A protein surface built from flat aromatic rings, small nonpolar side chains and polar loops poses a problem of fit. A binder must cover the greasy parts closely, without crowding them, while finding partners for the polar groups around the edge. The target here, an outer membrane beta-barrel protein from Flavobacteriaceae, offered such a surface to a two-helix minibinder of 67 residues. Every structure and binding effect described here was computed, not measured.

Target sequence: MKKLFLAAFAVFAFASVNAQEFKAGVNAGLPIGDAGDFSTFAIAVELGYLFEVSEDFQAGPTVGFNHSFGDSDIIDEDFSWLPIAAAGRFAVSEEFTLGADLGYAIGVAPDGIDSGFYYAPRVQYGVSDALDIVLAYRGISLDGISWSQITLGVEFGL

Starting binder sequence: DKEEEIMKETIEKFIEAGIEYGKKFMAIEEKAKETGDKEKAEEENIDATLEYLIKVMQIIQAAQAAQ

Structure prediction before any mutation:
Amino acid sequence: MKKLFLAAFAVFAFASVNAQEFKAGVNAGLPIGDAGDFSTFAIAVELGYLFEVSEDFQAGPTVGFNHSFGDSDIIDEDFSWLPIAAAGRFAVSEEFTLGADLGYAIGVAPDGIDSGFYYAPRVQYGVSDALDIVLAYRGISLDGISWSQITLGVEFGL
Amino acid sequence: DKEEEIMKETIEKFIEAGIEYGKKFMAIEEKAKETGDKEKAEEENIDATLEYLIKVMQIIQAAQAAQ
Repeated sequence: MKKLFLAAFAVFAFASVNAQEFKAGVNAGLPIGDAGDFSTFAIAVELGYLFEVSEDFQAGPTVGFNHSFGDSDIIDEDFSWLPIAAAGRFAVSEEFTLGADLGYAIGVAPDGIDSGFYYAPRVQYGVSDALDIVLAYRGISLDGISWSQITLGVEFGL
Repeated sequence: DKEEEIMKETIEKFIEAGIEYGKKFMAIEEKAKETGDKEKAEEENIDATLEYLIKVMQIIQAAQAAQ
């Protein structure tokens, strides 16, 4: 896992030499819906390379790592995906930004776990010029179910 | 004004690209239910995701060039 994360980070870091904004996020949360039947806690880390489309709108590619900790009463496994998505961020005020990420979460662990469509609407509150608090719903559409979590975290510029 | 019209057109293009991507995902998954070949569906969805990201980058570049 460290090698995959480092490879993804190196690719984004190289691209950002000529870029508008490189963003990182660290998030933690709780499963909801079907994910709650098998897991108890989740983390999501992400890197985004956002271009200024206009004064109030940024968009660009993202890559991340979502890890759900399995409920040991039910299963002796954790669940991980690598979401790759396009992000949009729209500032609705000086403090508040609405956003959404749409893409595909590649199944990483356990072996044979399904991949699925990734969608993550979010709201961000700017606590400073360099730091936003992020509340997000992060969903992966799997064969008839949604593996979802509500996360709270931070997004900061690099 | 012209900047607002460019932004409206750009947002519409993002929405269209997202819808087309979602439709492609659903078609690939439906075919996978019929064939049972999940590995091929993943390969096709990764390709579709790359196409989608490339289109998003093209939309961004066009919007920046128009301003």

In the starting model, the binder's first helix presented Phe14, Tyr21 and Phe25 to the target's strands. Its second helix ran from the target's Asp114 and Ser115, past Tyr104 and Ala86, to Phe51 and Val53. Each step mutated the running best and was compared with it.

## Step 1: positions 10, 21 and 25

Mutating threonine 10 to methionine, tyrosine 21 to serine and phenylalanine 25 to isoleucine was strongly disfavored by the calculation. Binder Thr10 had only grazed target Val53, but Tyr21 had hydrogen-bonded to the backbone of target Gly103 and rested against Phe117, while binder Phe25 lay against target Tyr104 and Phe117. The variant could not be placed reliably. Removing both rings probably stripped away useful surface, though the mutations were tested together.

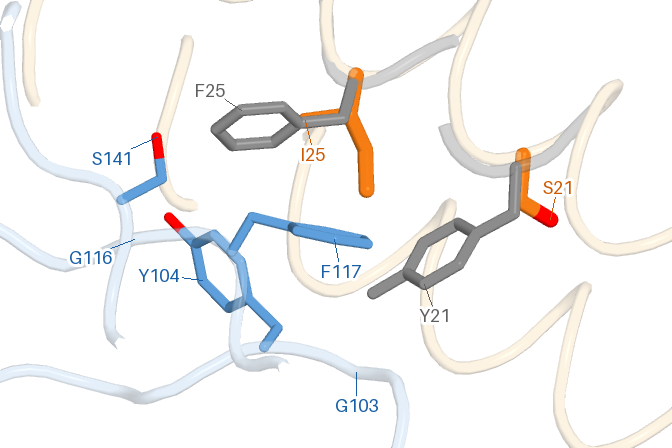
Phenylalanine 25 to isoleucine and tyrosine 21 to serine, laid onto the earlier pose near target Gly103, Tyr104 and Phe117, with old side chains gray, new ones orange and target residues blue. In every panel, a dashed line is a polar contact in that particular model; the discussion ignores those that don't recur across predictions.

## Step 2: positions 42, 60 and 67

Glutamate 42 to aspartate, isoleucine 60 to valine and glutamine 67 to methionine were together predicted to weaken binding. Binder Glu42 had hydrogen-bonded to target Ser115, and binder Gln67 to the backbone of target Val53. Binder Ile60 had nestled among target Phe51, Val53 and Ala59. No dependable pose emerged, but shorter side chains may have fallen short of their partners, and methionine lacks glutamine's hydrogen-bonding amide.

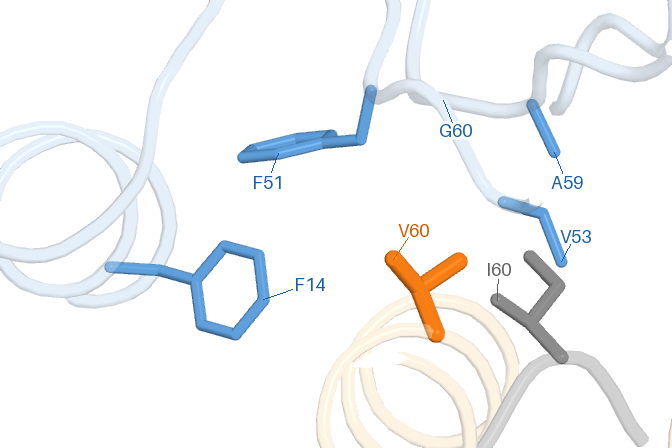
Isoleucine 60 to valine, near target Phe51, Val53 and Ala59.

## Step 3: positions 14, 21 and 60

Phenylalanine 14 to threonine, tyrosine 21 to tryptophan and isoleucine 60 to valine gave a predicted loss. Binder Phe14 had covered target Phe57 and Ala59, next to the patch held by binder Ile60. Shrinking both could have left that area poorly filled, and tryptophan may not have suited the space by target Gly103. With the binding geometry uncertain, these explanations could not be separated.

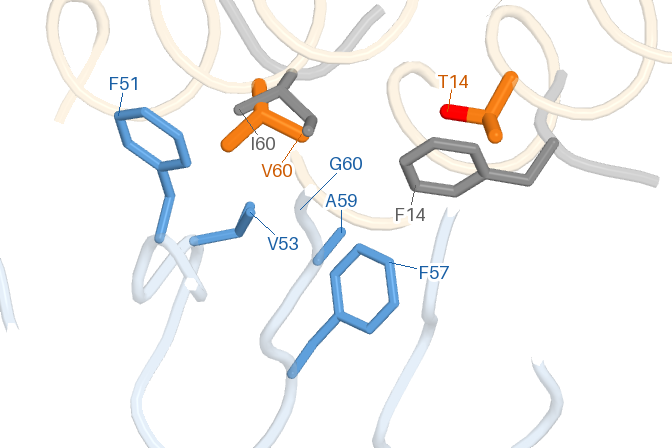
Isoleucine 60 to valine and phenylalanine 14 to threonine, near target Phe51, Val53, Phe57 and Ala59.

## Step 4: position 49

With threonine 49 to tyrosine, the design was expected to be a much weaker binder. The compact binder Thr49 had sat against target Tyr104, and its replacement left no trustworthy pose. A likely reading is that the helix lay too close to the target here to admit a ring.

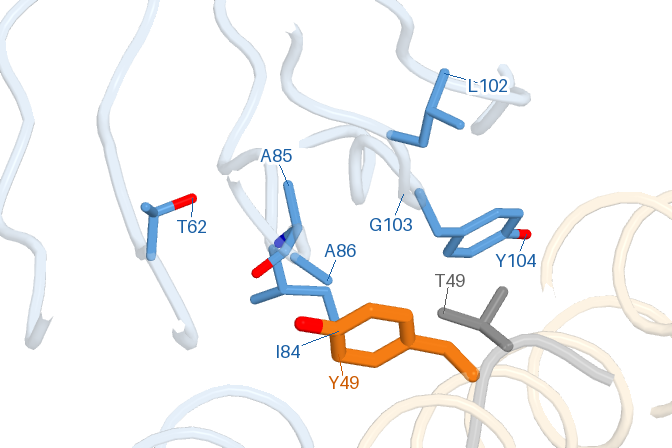
Threonine 49 to tyrosine, near target Ala86, Leu102 and Tyr104.

## Step 5: position 21

The calculation disfavored tyrosine 21 to glutamine. Glutamine could in principle hydrogen-bond to target Gly103 as the tyrosine had, but it has no flat ring to lay against Gly103 and Phe117. The variant's placement was unresolved, and the result suggested that hydrogen-bonding ability alone was not enough.

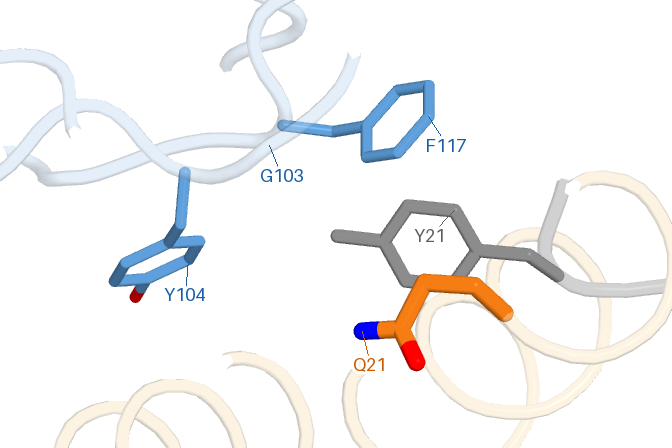
Tyrosine 21 to glutamine, near target Gly103, Tyr104 and Phe117.

## Step 6: positions 21, 57 and 64

A predicted loss followed from tyrosine 21 to valine, methionine 57 to valine and glutamine 64 to arginine. Besides replacing the tyrosine, these mutations shortened binder Met57, which had touched target Phe51, and replaced Gln64, which had hydrogen-bonded to the backbone of target Glu52. Arginine might pair with a glutamate, but the model was too uncertain to show whether it did.

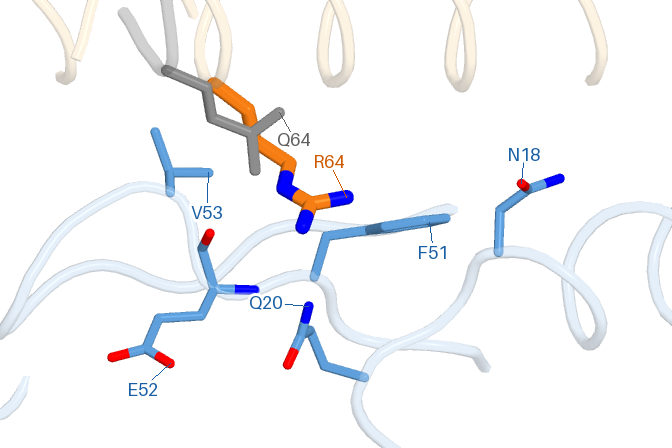
Glutamine 64 to arginine, near target Phe51, Glu52 and Val53.

## Step 7: position 21

Alone, tyrosine 21 to valine was predicted to weaken binding greatly. Valine has neither the reach nor the hydroxyl that tyrosine had offered target Gly103 and Phe117, and it generally suits helices poorly. No reliable pose was found, so contacts could not explain why it fared worse alone than in step 6.

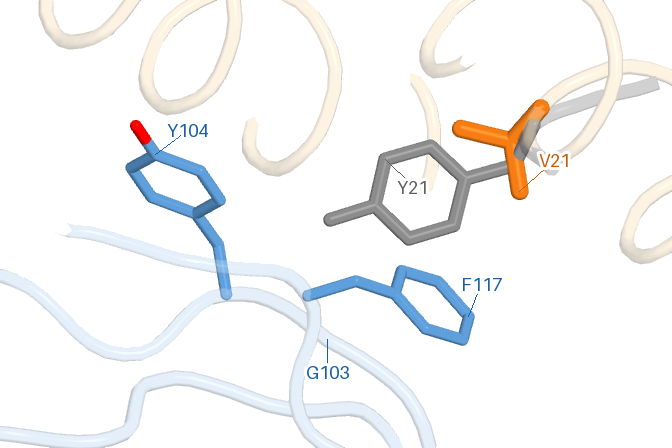
Tyrosine 21 to valine, laid onto the earlier pose near target Gly103, Tyr104 and Phe117.

## Step 8: position 45

Asparagine 45 to tyrosine was disfavored by the calculation. Binder Asn45 had leaned against target Tyr104, where a second ring might have stacked. The variant had no well-defined placement, however, and the cause remained unclear. The starting design was still the running best.

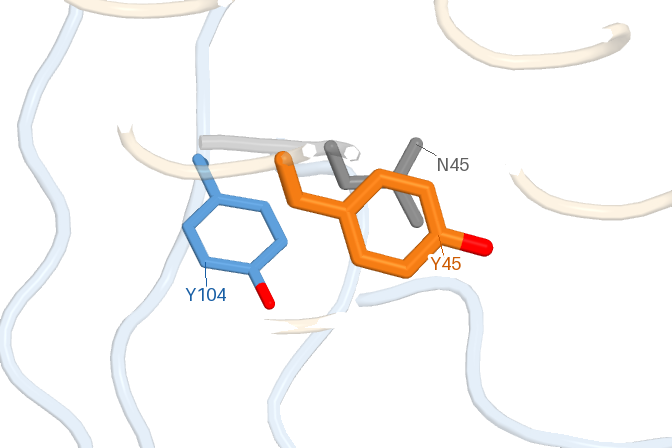
Asparagine 45 to tyrosine, beside target Tyr104.

## Step 9: position 10

Threonine 10 to serine was predicted to strengthen binding. Both side chains only brushed target Val53, so the direct contact did not explain the gain. Nearby, binder Ile11 now met target Phe57, and binder Phe14 reached target Val53 as Ile60 lost touch with it. Removing a methyl group may have let the first helix settle differently. This variant became the running best.

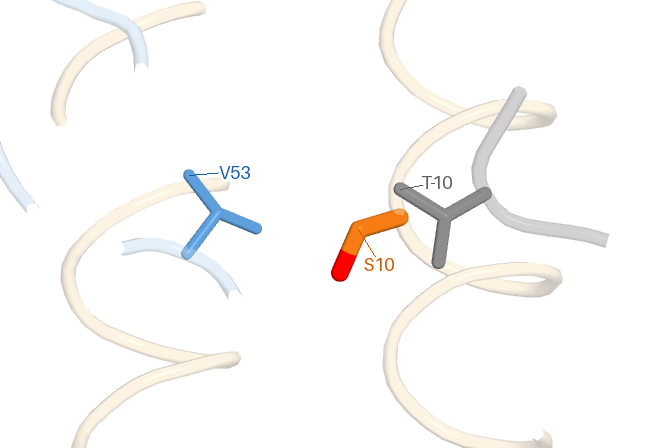
Threonine 10 to serine, beside target Val53.

## Step 10: positions 7, 14 and 57

Methionine 7 to leucine, phenylalanine 14 to valine and methionine 57 to tyrosine produced a design expected to be a weaker binder. The pose shifted. Binder Leu7 met target Phe57 instead of Ser54 and Phe90, and binder Val14 kept no steady hold where the ring had covered target Val53, Phe57 and Ala59. Binder Tyr57 retained target Phe51 but not Val17 or Pro61. This thinner nonpolar coverage plausibly caused the loss.

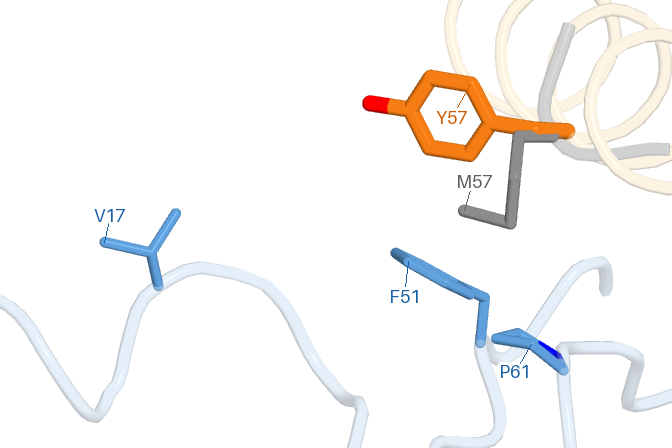
Methionine 57 to tyrosine, near target Val17, Phe51 and Pro61.

## Step 11: positions 25, 42 and 52

The combination of phenylalanine 25 to methionine, glutamate 42 to lysine and tyrosine 52 to glutamate was predicted to weaken binding. In a shifted pose, binder Met25 still reached target Phe117 and also met Tyr104. Binder Lys42, however, merely skimmed target Ser115, without the former hydrogen bond. Binder Glu52 lost the tyrosine's contacts with target Ala86 and Leu102, as might be expected of a charge facing nonpolar groups.

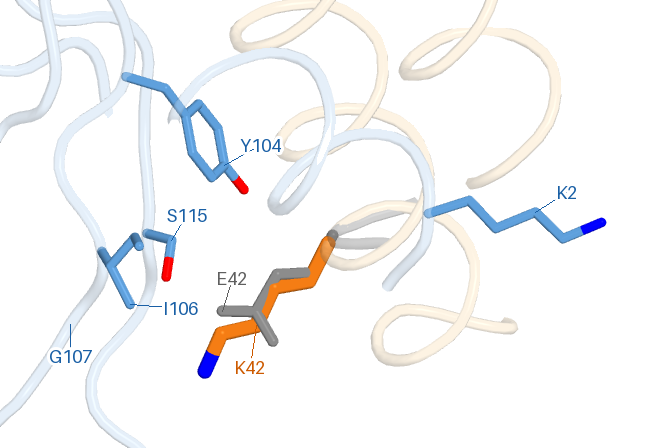
Glutamate 42 to lysine, near target Tyr104, Ile106, Gly107 and Ser115.

## Step 12: positions 25, 53 and 63

Phenylalanine 25 to tyrosine, leucine 53 to methionine and alanine 63 to lysine brought a large predicted loss. Binder Phe25 had touched target Phe117, binder Leu53 had met target Phe9 and Ala86, and binder Ala63 had lain just within reach of target Val53. Adding a hydroxyl and a charge near these greasy partners may have been costly, but no credible pose was available to check this.

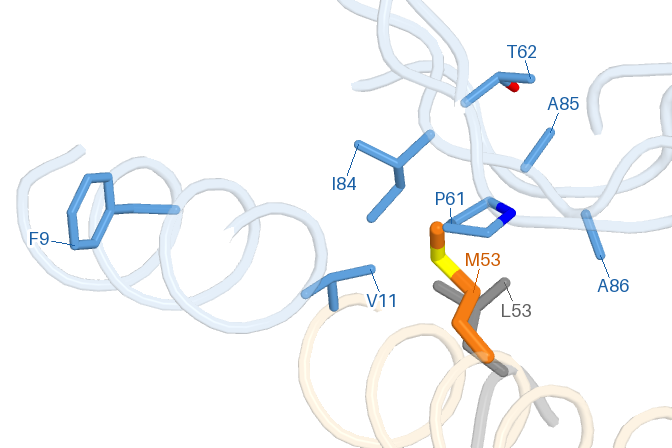
Leucine 53 to methionine, near target Phe9, Ile84 and Ala86.

## Step 13: positions 25, 45 and 54

The calculation strongly disfavored phenylalanine 25 to valine, asparagine 45 to leucine and isoleucine 54 to leucine. Binder Ile54 had made only glancing contact with target Phe9, whereas Phe25 and Asn45 had rested on target Phe117 and Tyr104, respectively. The variant could not be positioned with confidence. Valine's short reach was a plausible cause, though not an isolated one.

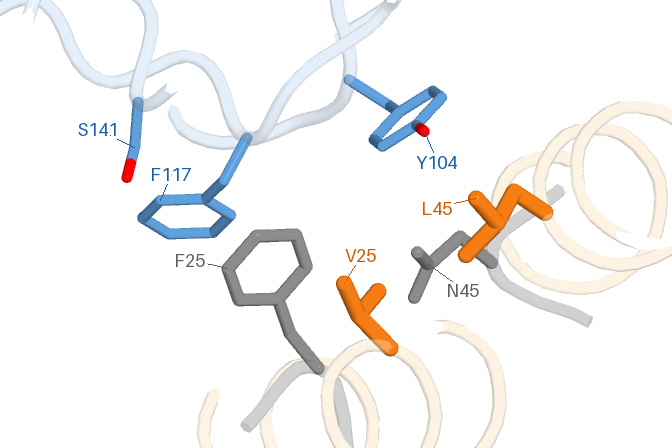
Phenylalanine 25 to valine and asparagine 45 to leucine, near target Tyr104 and Phe117.

## Step 14: position 54

Isoleucine 54 to glutamine left predicted binding essentially unchanged. A faint contact with target Phe9 gave way to a faint one with target Phe14, and binder Met7 picked up target Phe57. This position apparently lay far enough toward the edge to accept a polar side chain. The mutation was not carried forward.

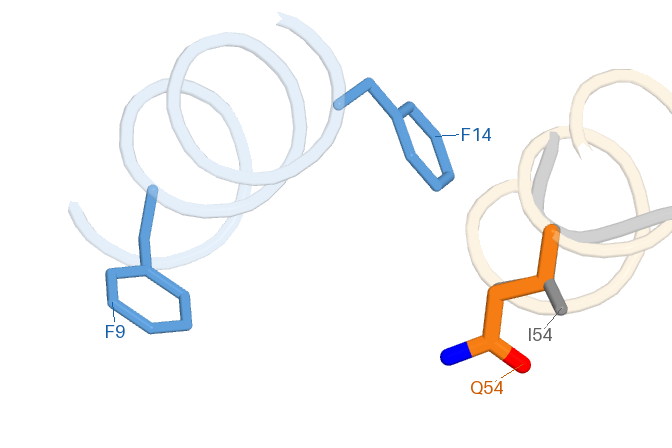
Isoleucine 54 to glutamine, near target Phe9 and Phe14.

## Step 15: positions 14, 22 and 56

Phenylalanine 14 to leucine, glycine 22 to histidine and valine 56 to phenylalanine gave a large predicted gain. Binder Leu14 kept target Phe57 but released Val53 and Ala59. Binder Phe56 spread beyond the valine's contact with target Ala86 to cover Ala59 and Gly60, while binder Ile60 regained target Val53. Binder His22 reached target Phe117, where glycine had made no steady contact.

Alanine and glycine leave room for a ring to lie close to a strand, and the smaller residue at position 14 may have made way for it. Replacing glycine could also have steadied the first helix. No mutation could be credited alone, and all three entered the running best.

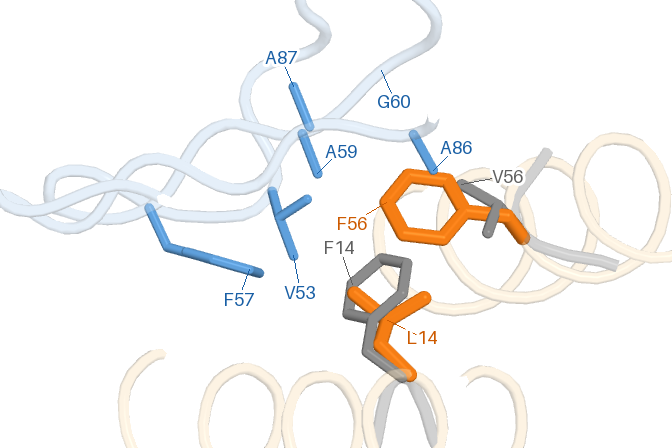
Valine 56 to phenylalanine and phenylalanine 14 to leucine, near target Phe57, Ala59, Gly60 and Ala86.

## Step 16: positions 7, 11 and 21

Methionine 7 to tyrosine, isoleucine 11 to valine and tyrosine 21 to glutamine were predicted to weaken binding sharply. Binder Tyr7 and Val11 both kept target Phe57, but position 7 lost target Phe90, and binder Glu3 lost its hydrogen bond to the backbone of target Glu55. Binder Gln21 made no lasting contact with target Gly103 or Phe117. Given step 5, it probably accounted for part of the loss.

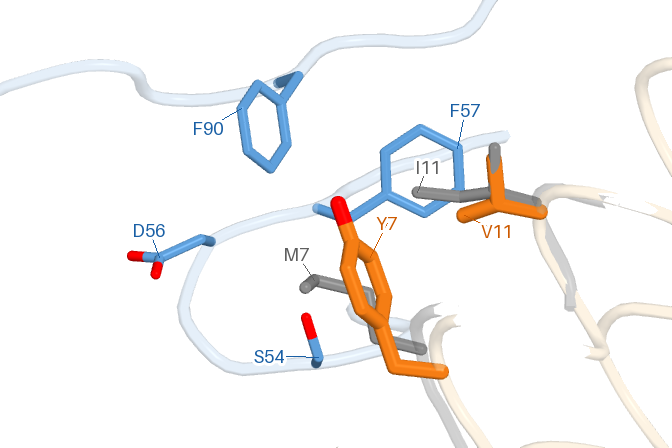
Methionine 7 to tyrosine and isoleucine 11 to valine, near target Ser54, Phe57 and Phe90.

## Step 17: position 45

Asparagine 45 to tryptophan made little difference to predicted binding. Like asparagine, it lay against target Tyr104. Meanwhile, binder Tyr21 lost its hydrogen bond to target Gly103, binder Ile46 left target Ile106, and binder Glu29 approached the like-charged target Asp143. These costs may have offset any benefit from the larger ring, and the mutation was not kept.

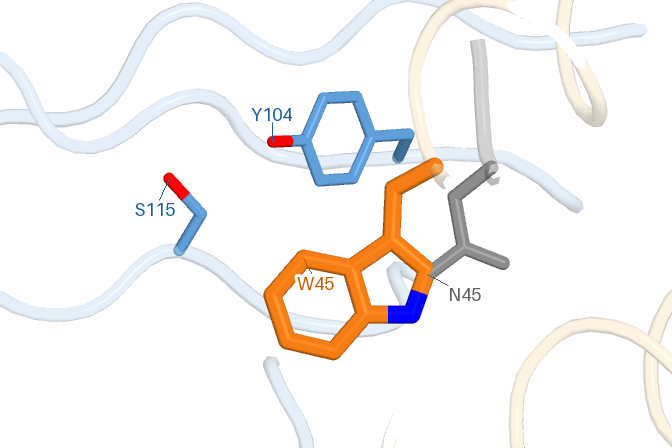
Asparagine 45 to tryptophan, near target Tyr104 and Ser115.

## What the predictions favor

The best design overall came from step 15. It carried threonine 10 to serine, phenylalanine 14 to leucine, glycine 22 to histidine and valine 56 to phenylalanine. Its interface was modelled with confidence, and it was expected to be a much stronger binder than the starting design.

Final binder sequence: DKEEEIMKESIEKLIEAGIEYHKKFMAIEEKAKETGDKEKAEEENIDATLEYLIKFMQIIQAAQAAQ

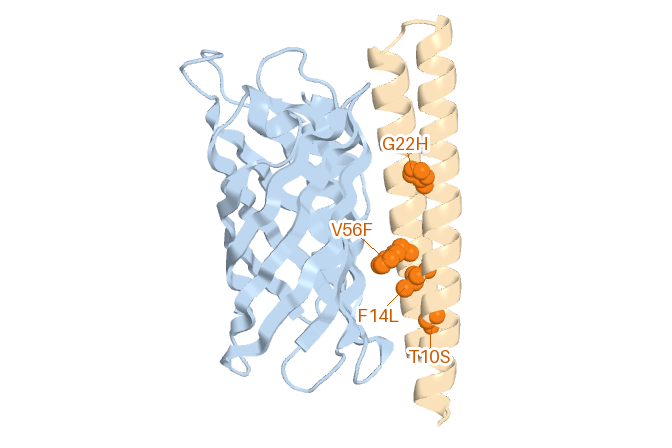
The whole final complex, with the target pale blue, the binder pale orange and side chains that differ from the start as orange spheres.

The predictions favored rings around target Gly103, Tyr104 and Phe117, supplied by binder Tyr21, His22 and Phe25. Tyr21 had the clearest support, since every variant replacing it fared worse. Along the target's nonpolar stretch, they favored binder Phe56 over Ala59, Gly60 and Ala86, in combination with Leu14 against target Phe57. Binder Met7, Ile11, Ile46, Tyr52, Leu53, Met57 and Ile60 completed the greasy face, with a small serine at position 10 and a compact threonine at 49.

At the rim, the favored model paired binder Lys38 with target Asp114, binder Glu43 with target Lys3 and binder Glu42 with target Ser115, while binder Gln64 and Gln67 hydrogen-bonded to the target's backbone. These contacts were not tested individually.

The calculations argued most directly against glutamine or valine at binder position 21 and tyrosine at 49. Tyrosine at 45 was also disfavored, and tryptophan there offered no net gain. More tentatively, because the mutations came in groups, they argued against short branched residues at 14, 25 and 60, and against a charge at 52.